# Designing a minibinder for a Bacteroidota GCN5-related N-acetyltransferase

Target sequence: MKTTRQEEHPKLQNEHVLLVPLQLADADSYFNLYLALDALNIYEEAAILPKETKCDFTGRIASLCTYIWTIRLAGDPDRIIGDCALHHWNKTKHEIEIGGALFPVYWGRGIMSHAFQLVMKFAAMTLEIKTIVGSTQANNVNAQRMAHKLGFNIAYADGKNTILKLNVSKSI

Starting minibinder: GLTVIEQFRERAEQVVEDARESHDYEGAKEALRAIQREFNRADFSASDEEKEDFRTEIAAYLFEVSYFYGAFANA

Computed backbone of the complex, before any changes:
């Protein structure tokens, strides 16, 4: 009889990026990514909690996601430069959310777009979903520009939040 | 009977649960900060450890709705 263990979490890659499932062995590098992001003060909120260890942080982030990959450039596979995740899989609505972050030095180079294309293809081919959702602040114009290029449409906007949706073309 | 901290915890959990369904993460952030301000002003009996545990929980929720979910891509 079919089981609930149909999901696999493979590496994904193309000529630009390598996505490797986040593992506890990555804890040092993954923690340092978020330590650096916190130090840039991009958000009012810190990712790393007081007294949180590298392994506790890595486990907490993984627990929030259905799938999460680390992002590496194809030519530099040992350096974690960001993450890309699928989260909040709503099986009733057949929806899943996508998100990710990169070190700012890597922004504006199309890297996240390459990562999202791999993850969106994975979701479309392997999950029973109709819609991929992105949620961003209305003032994040770079994220919205990338979403438009990837084929997302604005589903809702209220001056603070923008909800972006992509309909997945998929055989029943 | 819920304790005062348990009442705050239930409110924060409900805010996040509602945000996961609606995708209104900016509204959730505002609501969590309001809960945080109310908690910090409230005068009630609880151990320092219990209070610090809740402060850590709400910080984790604020990260979740602001940094992780509400940032489609930092790119």
């Amino acid at each position: 009889m079919k089981t609930t263990r149909q999901e696999e979490h493979p590496k994904l890659q193309n000529e630009h990026v390598l996505l490797v499932p986040l593992q506890l062995a990555d804890a040092d590098s993954y923690f340092n990514l978020y330590l650096a992001l916190d130090a840039l003060n991009i958000y009012e909120e810190a990712a790393i909690l007081p007294k949180e260890t590298k392994c506790d942080f890595t486990g907490r982030i993984a627990s929030l996601c259905t799938y999460i990959w680390t992002i590496r450039l194809a030519g530099d596979p040992d350096r974690i430069i960001g993450d890309c995740a699928l989260h909040h899989w709503n099986k009733t609505k057949h929806e899943i959310e996508i998100g990710g972050a990169l070190f700012p030095v890597y922004w504006g180079r199309g890297i996240m777009s390459h990562a999202f294309q791999l993850v969106m293809k994975f979701a479309a081919m392997t999950l029973e979903i109709k819609t991929i959702v992105g949620s961003t602040q209305a003032n994040n114009v770079n994220a919205q520009r990338m979403a438009h290029k990837l084929g997302f449409n604005i589903a809702y906007a209220d001056g603070k939040n923008t909800i972006l949706k992509l309909n997945v073309s998929k055989s029943i | 009977g819920l304790t005062v901290i348990e009442q705050f915890r239930e409110r924060a959990e409900q805010v996040v649960e509602d945000a996961r369904e609606s995708h209104d993460y900016e509204g959730a952030k505002e609501a969590l900060r309001a809960i945080q301000r109310e908690f910090n002003r409230a005068d009630f009996s609880a151990s320092d450890e219990e209070k610090e545990d809740f402060r850590t929980e709400i910080a984790a929720y604020l990260f979740e709705v602001s940094y992780f979910y509400g940032a489609f891509a930092n790119a």

All structures and binding effects described here were computed rather than measured, and however plausible, they remain predictions.

## Helix 2 and the end of helix 3

Design 1 made the changes K29→R and F68→A in the starting binder, where K29 had grazed the target's E44 and E45, and F68 its L64. It scored far below the start. R29 formed a salt bridge with target E44 and A68 brushed target H87, but the binder shifted, losing contacts with target H88, K93 and V133. That displacement may have outweighed the new salt bridge.

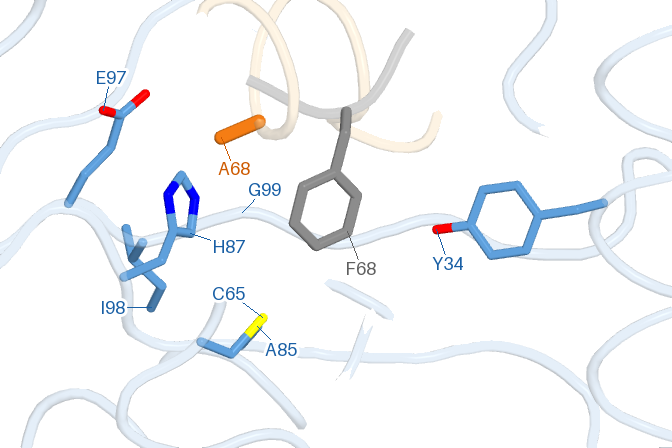
F68→A near target Y34, H87 and E97, with the old side chain gray, the new one orange and target residues blue. Throughout, dashed lines are the polar contacts of just the one model drawn; a bond that most other predictions lack is treated as absent in the text.

Design 2, also built on the start, paired K29→R with Y69→Q; Y69 had only skimmed target S135. The modelled interface improved, and both changes were carried forward. R29 made little contact, whereas Q69 lay against target T136 and Q137, hydrogen-bonded to N161 and made a backbone hydrogen bond with T136. A slim, flexible amide probably suited these polar strands better than a ring did.

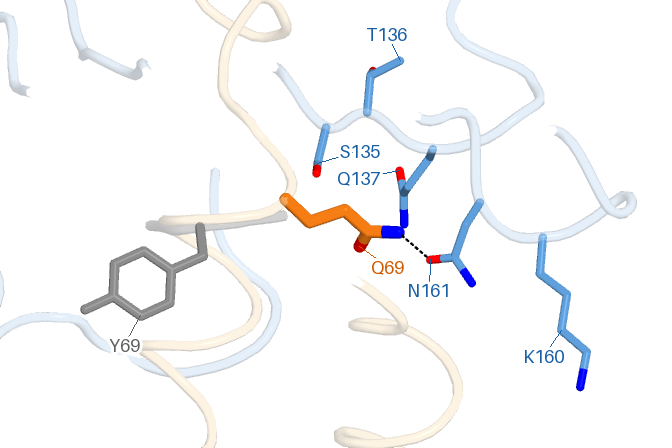
Y69→Q beside target S135, T136, Q137 and N161, with the old binder laid onto the new pose.

## The middle of helix 3 and the loops

Design 3 combined R20→N, D24→P, F63→M and E64→K. On the target, R20 had rested against H88, D24 had hydrogen-bonded to N161, F63 had nestled among Y34, Y43, A46, A47 and I61, and E64 had leaned on L64. The set was predicted to diminish binding greatly, and design 2 remained the best design so far. In a shifted pose, N20 only grazed target N90, P24 had no steady partner, M63 retained just A47 and I61, and K64 stayed on L64. Several supports failed together, so no single change could be blamed.

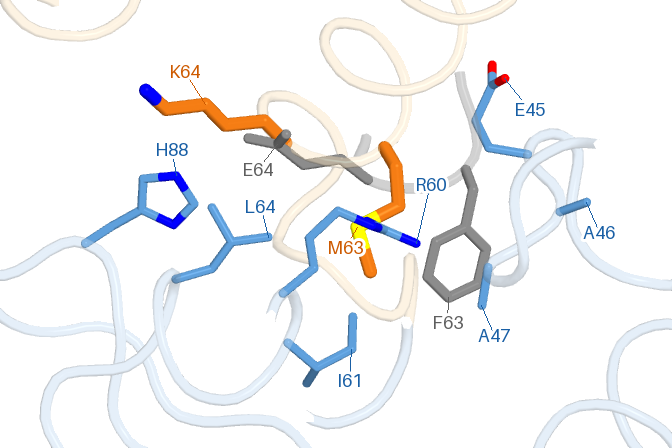
F63→M and E64→K near target A47, I61 and L64.

Design 4 tried F63→M with E26→Y. E26 had hydrogen-bonded to target Q137, lain against K160 and bonded to N161 through its backbone. This design was far inferior by the score. Y26 kept only the K160 contact, and M63 touched target A46 and L49 instead of the tyrosines and I61. Methionine had now twice lost the tyrosine contacts, suggesting that this hydrophobic patch preferred a broad aromatic ring.

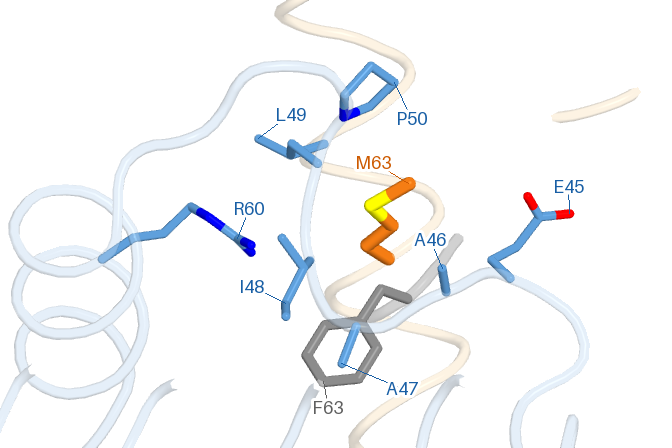
F63→M near target A46, A47 and L49.

Design 5 introduced Y25→A, A59→I, Q69→N and N74→L. Y25 had hydrogen-bonded to target H88 and E97, A59 had brushed L49, Q69 had bonded to T136 and N161, and N74 to Y43 and W107. The modelled interface deteriorated sharply. I59 settled against target L49 and P50, and L74 against A101 and W107, but A25 lost contact and the shorter N69 scarcely reached the strand. The added hydrophobic contact apparently could not replace the lost hydrogen bonds.

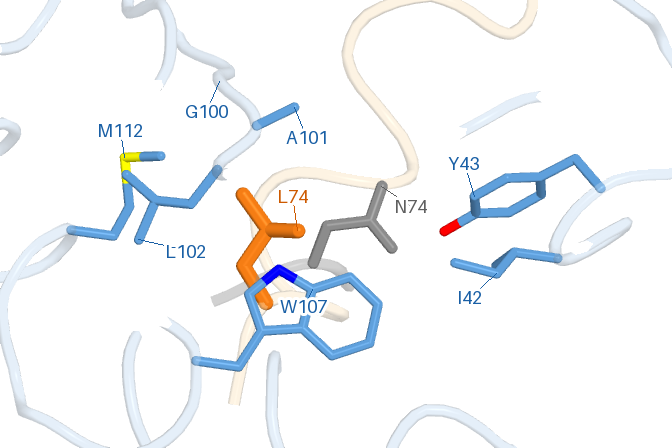
N74→L among target Y43, A101 and W107.

Design 6 carried R33→Y and A73→Q. R33 had formed a salt bridge with target E44, while A73 had lightly touched N140 and A143. It scored level with the best design so far and was not kept. Y33 hydrogen-bonded to target E45, perhaps compensating for the salt bridge, and Q73 made only glancing contacts.

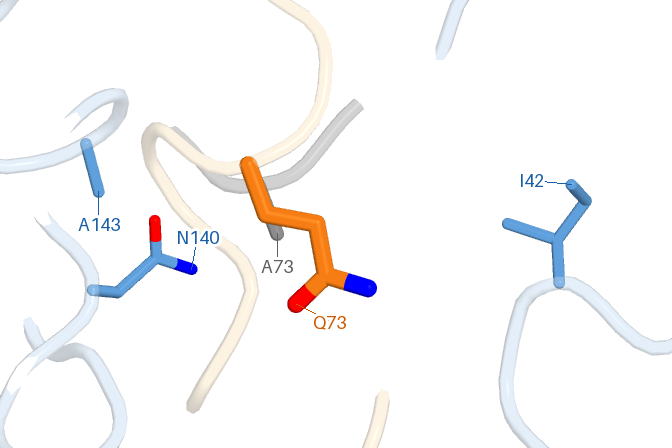
A73→Q near target I42, N140 and A143.

## The C-terminal tail and its neighbours

Design 7 made the changes D24→S and A75→D. D24 had bonded to target N161 while close to the like-charged D158; A75 had sat against M112 and M146, with a backbone hydrogen bond to G108. The pair was predicted to diminish binding. S24 kept the N161 bond without the repulsion, and D75 kept its contacts and added target G110, though a few contacts elsewhere slipped. Placing a carboxylate against methionines may have been costly, since it gives up water without finding a countercharge.

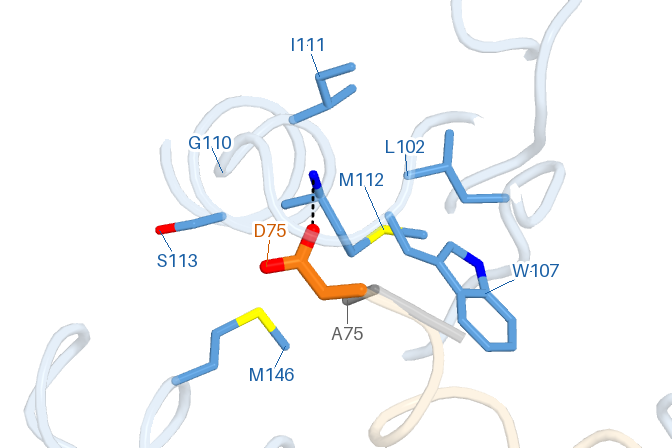
A75→D beside target G110, M112 and M146.

Design 8 joined F68→A with F72→L. F68 now lay on target L64, H87 and H88, and F72 filled a pocket including F116, M146, A147, F152 and L164. Predicted binding was essentially unchanged, and neither change was retained. A68 made only light contacts, L72 touched target F116, G134 and S135, and the binder's E64 gained a hydrogen bond to target H88. The contacts did not fully explain this tolerance, but F68→A, also present in design 1, was evidently not always damaging.

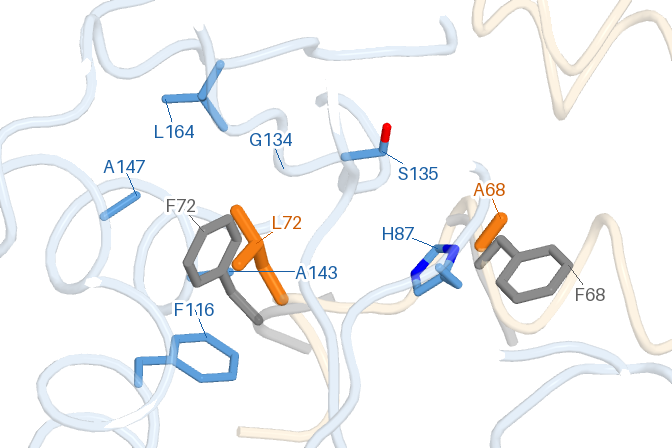
F72→L and F68→A near target H87, F116, G134 and S135.

In design 9, R33→A replaced the salt-bridge partner of target E44, and A75→E the small residue against M112 and M146. It scored below the best design so far. A33 had no steady contact; E75 hydrogen-bonded to the backbone of target G110 but left M112. Both acids at position 75 had accompanied a decline, consistent with a nonpolar site, although the lost salt bridge could also have contributed.

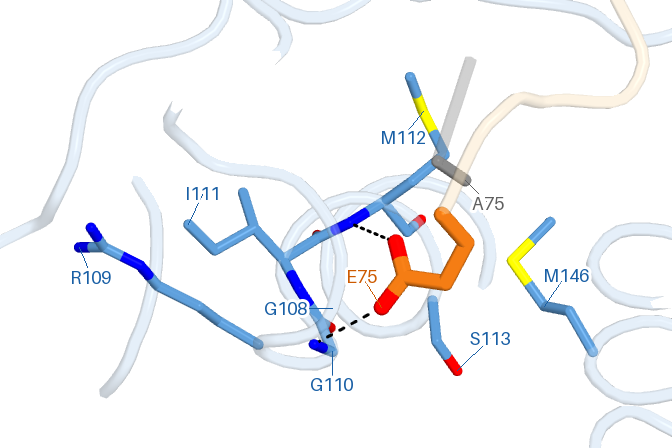
A75→E near target G108, G110, M112 and M146.

## The target's strands

Design 10 combined H23→R, E26→G, A71→G and A73→S. H23 had hydrogen-bonded to target E97 and lain against V133 and I163; E26 had contacted Q137, K160 and N161; A71 had made a backbone bond with S135; and A73 had brushed N140 and A143. It was superior to design 2 by the score and became the best design so far, with all four changes carried forward.

R23 formed salt bridges with target E95 and E97 and kept the hydrophobic contacts, although it approached the positive K165. G26 retained the backbone bond to target N161, G71 added one to G100, and S73 hydrogen-bonded to T136 and Q137. Arginine plausibly complemented the acidic strand, while the glycines may have let the backbone fit closer. Their separate contributions were not resolved.

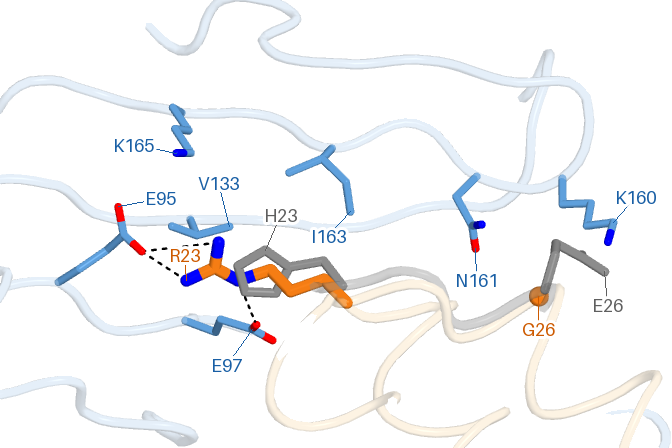
H23→R and E26→G near target E95, E97, K160 and N161.

## Contacts along helices 2 and 3

Design 11 tested E52→F and L62→Q. E52 had lacked a steady partner, and L62 had rested on target E45. The score was about even with design 10, which stayed in place. F52 reached target P50 and K51, and Q62 remained on E45, suggesting that these peripheral contacts mattered little.

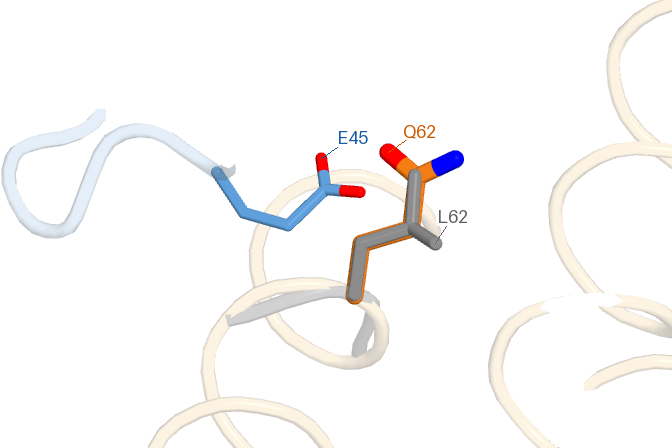
L62→Q beside target E45.

Design 12 brought together Y25→I, R29→E, Y67→F and F68→M. Y25 had hydrogen-bonded to target H88 and E97, R29 had come to pair with E44, Y67 had lain on Y43 and bonded to D83, and F68 had covered L64, H87 and H88. It scored far below the best design so far. The binder shifted: I25 only skimmed target H88, E29 lost contact, F67 moved onto I61, L64, C65 and H87, and M68 stayed by L64 and H88. Removing both tyrosine hydroxyls and reversing a charge near target glutamates probably undid the polar contacts that positioned the binder.

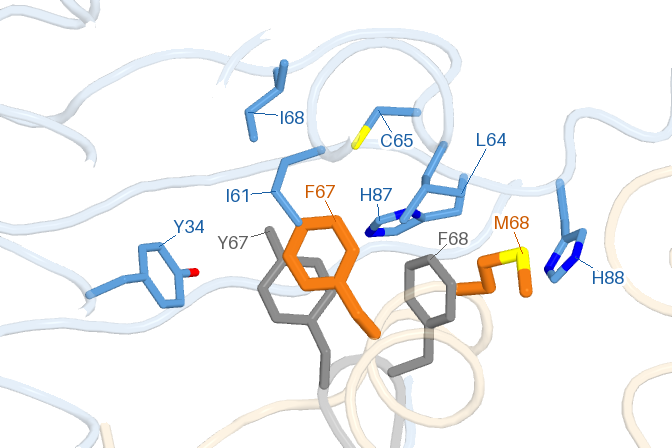
Y67→F and F68→M near target I61, L64, H87 and H88.

Design 13 made the changes Y25→H, at the contact with target H88 and E97, and R33→K, at the salt bridges with E44 and E45. The modelled interface held steady, and neither was adopted. H25 still hydrogen-bonded to target E97, and K33 paired with E45. Unlike alanine or isoleucine, histidine preserved a polar ring at position 25, which may explain the tolerance.

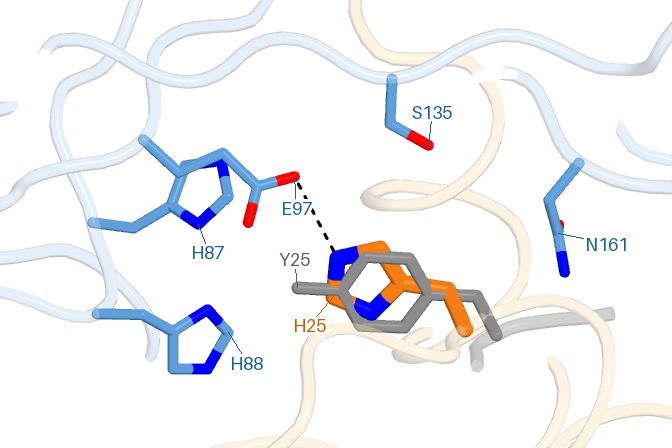
Y25→H near target H88, E97 and S135.

Design 14 comprised G26→Q, A60→V, L62→H and F72→Y. G26 had made its backbone bond to target N161, A60 had touched L49, L62 had touched E45, and F72 had occupied the hydrophobic pocket. The result was inferior by the score. The first three positions kept their partners, with Q26 adding target K160. Y72 bonded to the backbone of target S135 but lost I98, A147, F152 and L164. Since leucine had been tolerated here, the hydroxyl's polarity or extra length seemed a likelier problem than lost contacts alone.

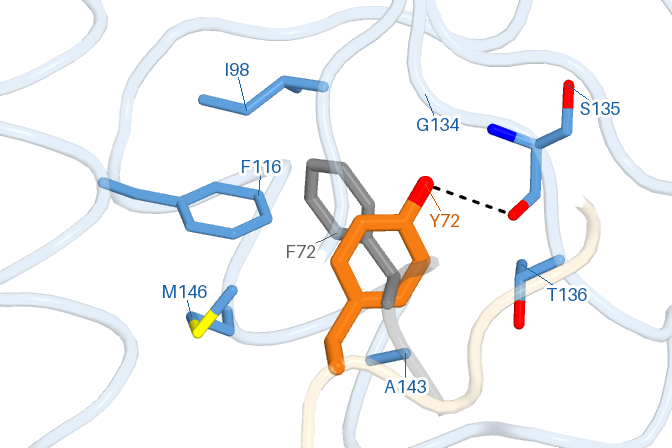
F72→Y among target F116, S135, A143 and M146.

Design 15 paired L62→F, next to target E45, with Y67→A, where the tyrosine had lain on target Y43 and bonded to D83. The changes were predicted to diminish binding severely. F62 stayed on E45, but A67 had no steady contact, and hydrogen bonds to target N161 and H88 were lost elsewhere. Together with design 12, this suggested that Y67 anchored the helix, perhaps through its hydroxyl.

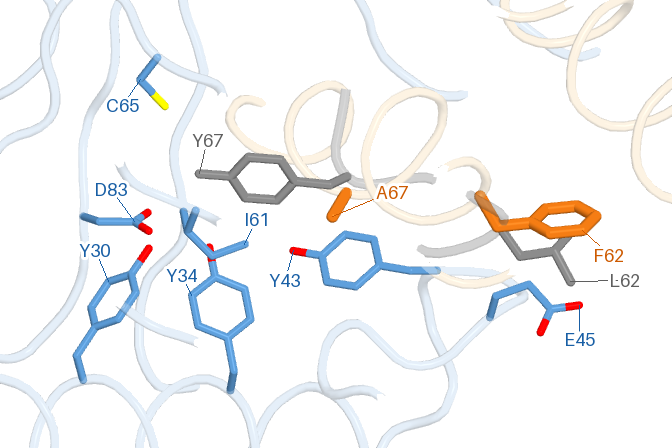
Y67→A and L62→F near target Y43, E45 and D83.

Design 16 combined L62→I and E64→W, whose original residues had rested on target E45 and L64, respectively. The modelled interface deteriorated greatly. Both new side chains kept those partners, while the binder's Y25 lost its hold on target H88. Tryptophan's bulk or isoleucine's poorer fit to a helix might have contributed, but the contacts left the size of the decline unexplained.

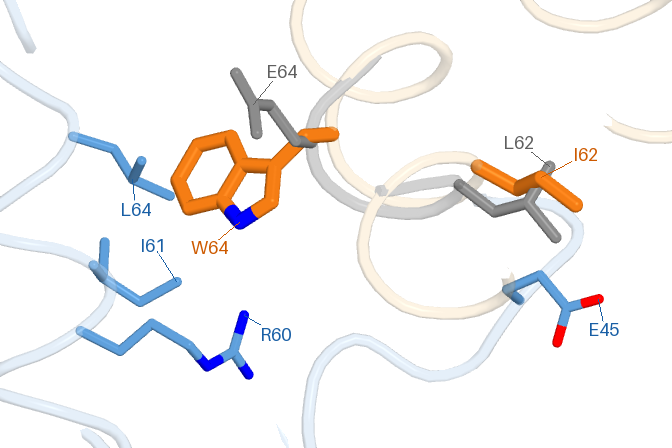
E64→W and L62→I near target E45 and L64.

## What the target wants

The best design overall was design 10, carrying H23→R, E26→G, K29→R, Y69→Q, A71→G and A73→S. It scored far above the start, with a confidently predicted interface.

Final sequence: GLTVIEQFRERAEQVVEDARESRDYGGAREALRAIQREFNRADFSASDEEKEDFRTEIAAYLFEVSYFQGGFSNA

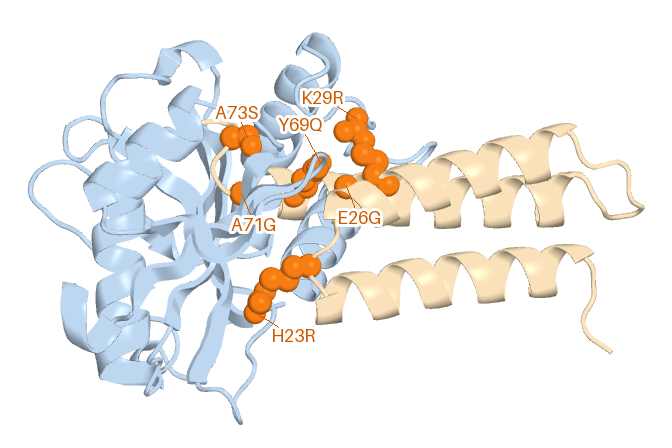
The final complex, with the target pale blue, the binder pale orange and side chains that differ from the start as orange spheres.

Most changes were tested in groups, so preferences at individual positions are inferences. On helix 3, the predictions favored phenylalanine at binder position 63, against target Y34, Y43 and I61, and tyrosine at 67, reaching target D83. In the tail, they favored a hydrophobic residue at 72, in the pocket around target F116, and alanine at 75, against target M112 and M146.

Along the target's strands, the preferred binder residues were arginine at 23 for target E95 and E97, a hydrogen-bonding ring at 25 for target E97, and glutamine at 69 with serine at 73 for target T136 and Q137. Glycines at 26 and 71 accompanied this close fit. Basic residues at 29 and 33 suited target E44 and E45, although tyrosine was also tolerated at 33.

The predictions argued against nonpolar residues at binder position 25, an acid at 29 or 75, methionine at 63, loss of the tyrosine at 67, a shorter amide at 69 and tyrosine at 72. Lysine and tryptophan at 64 also appeared only in designs that scored far lower.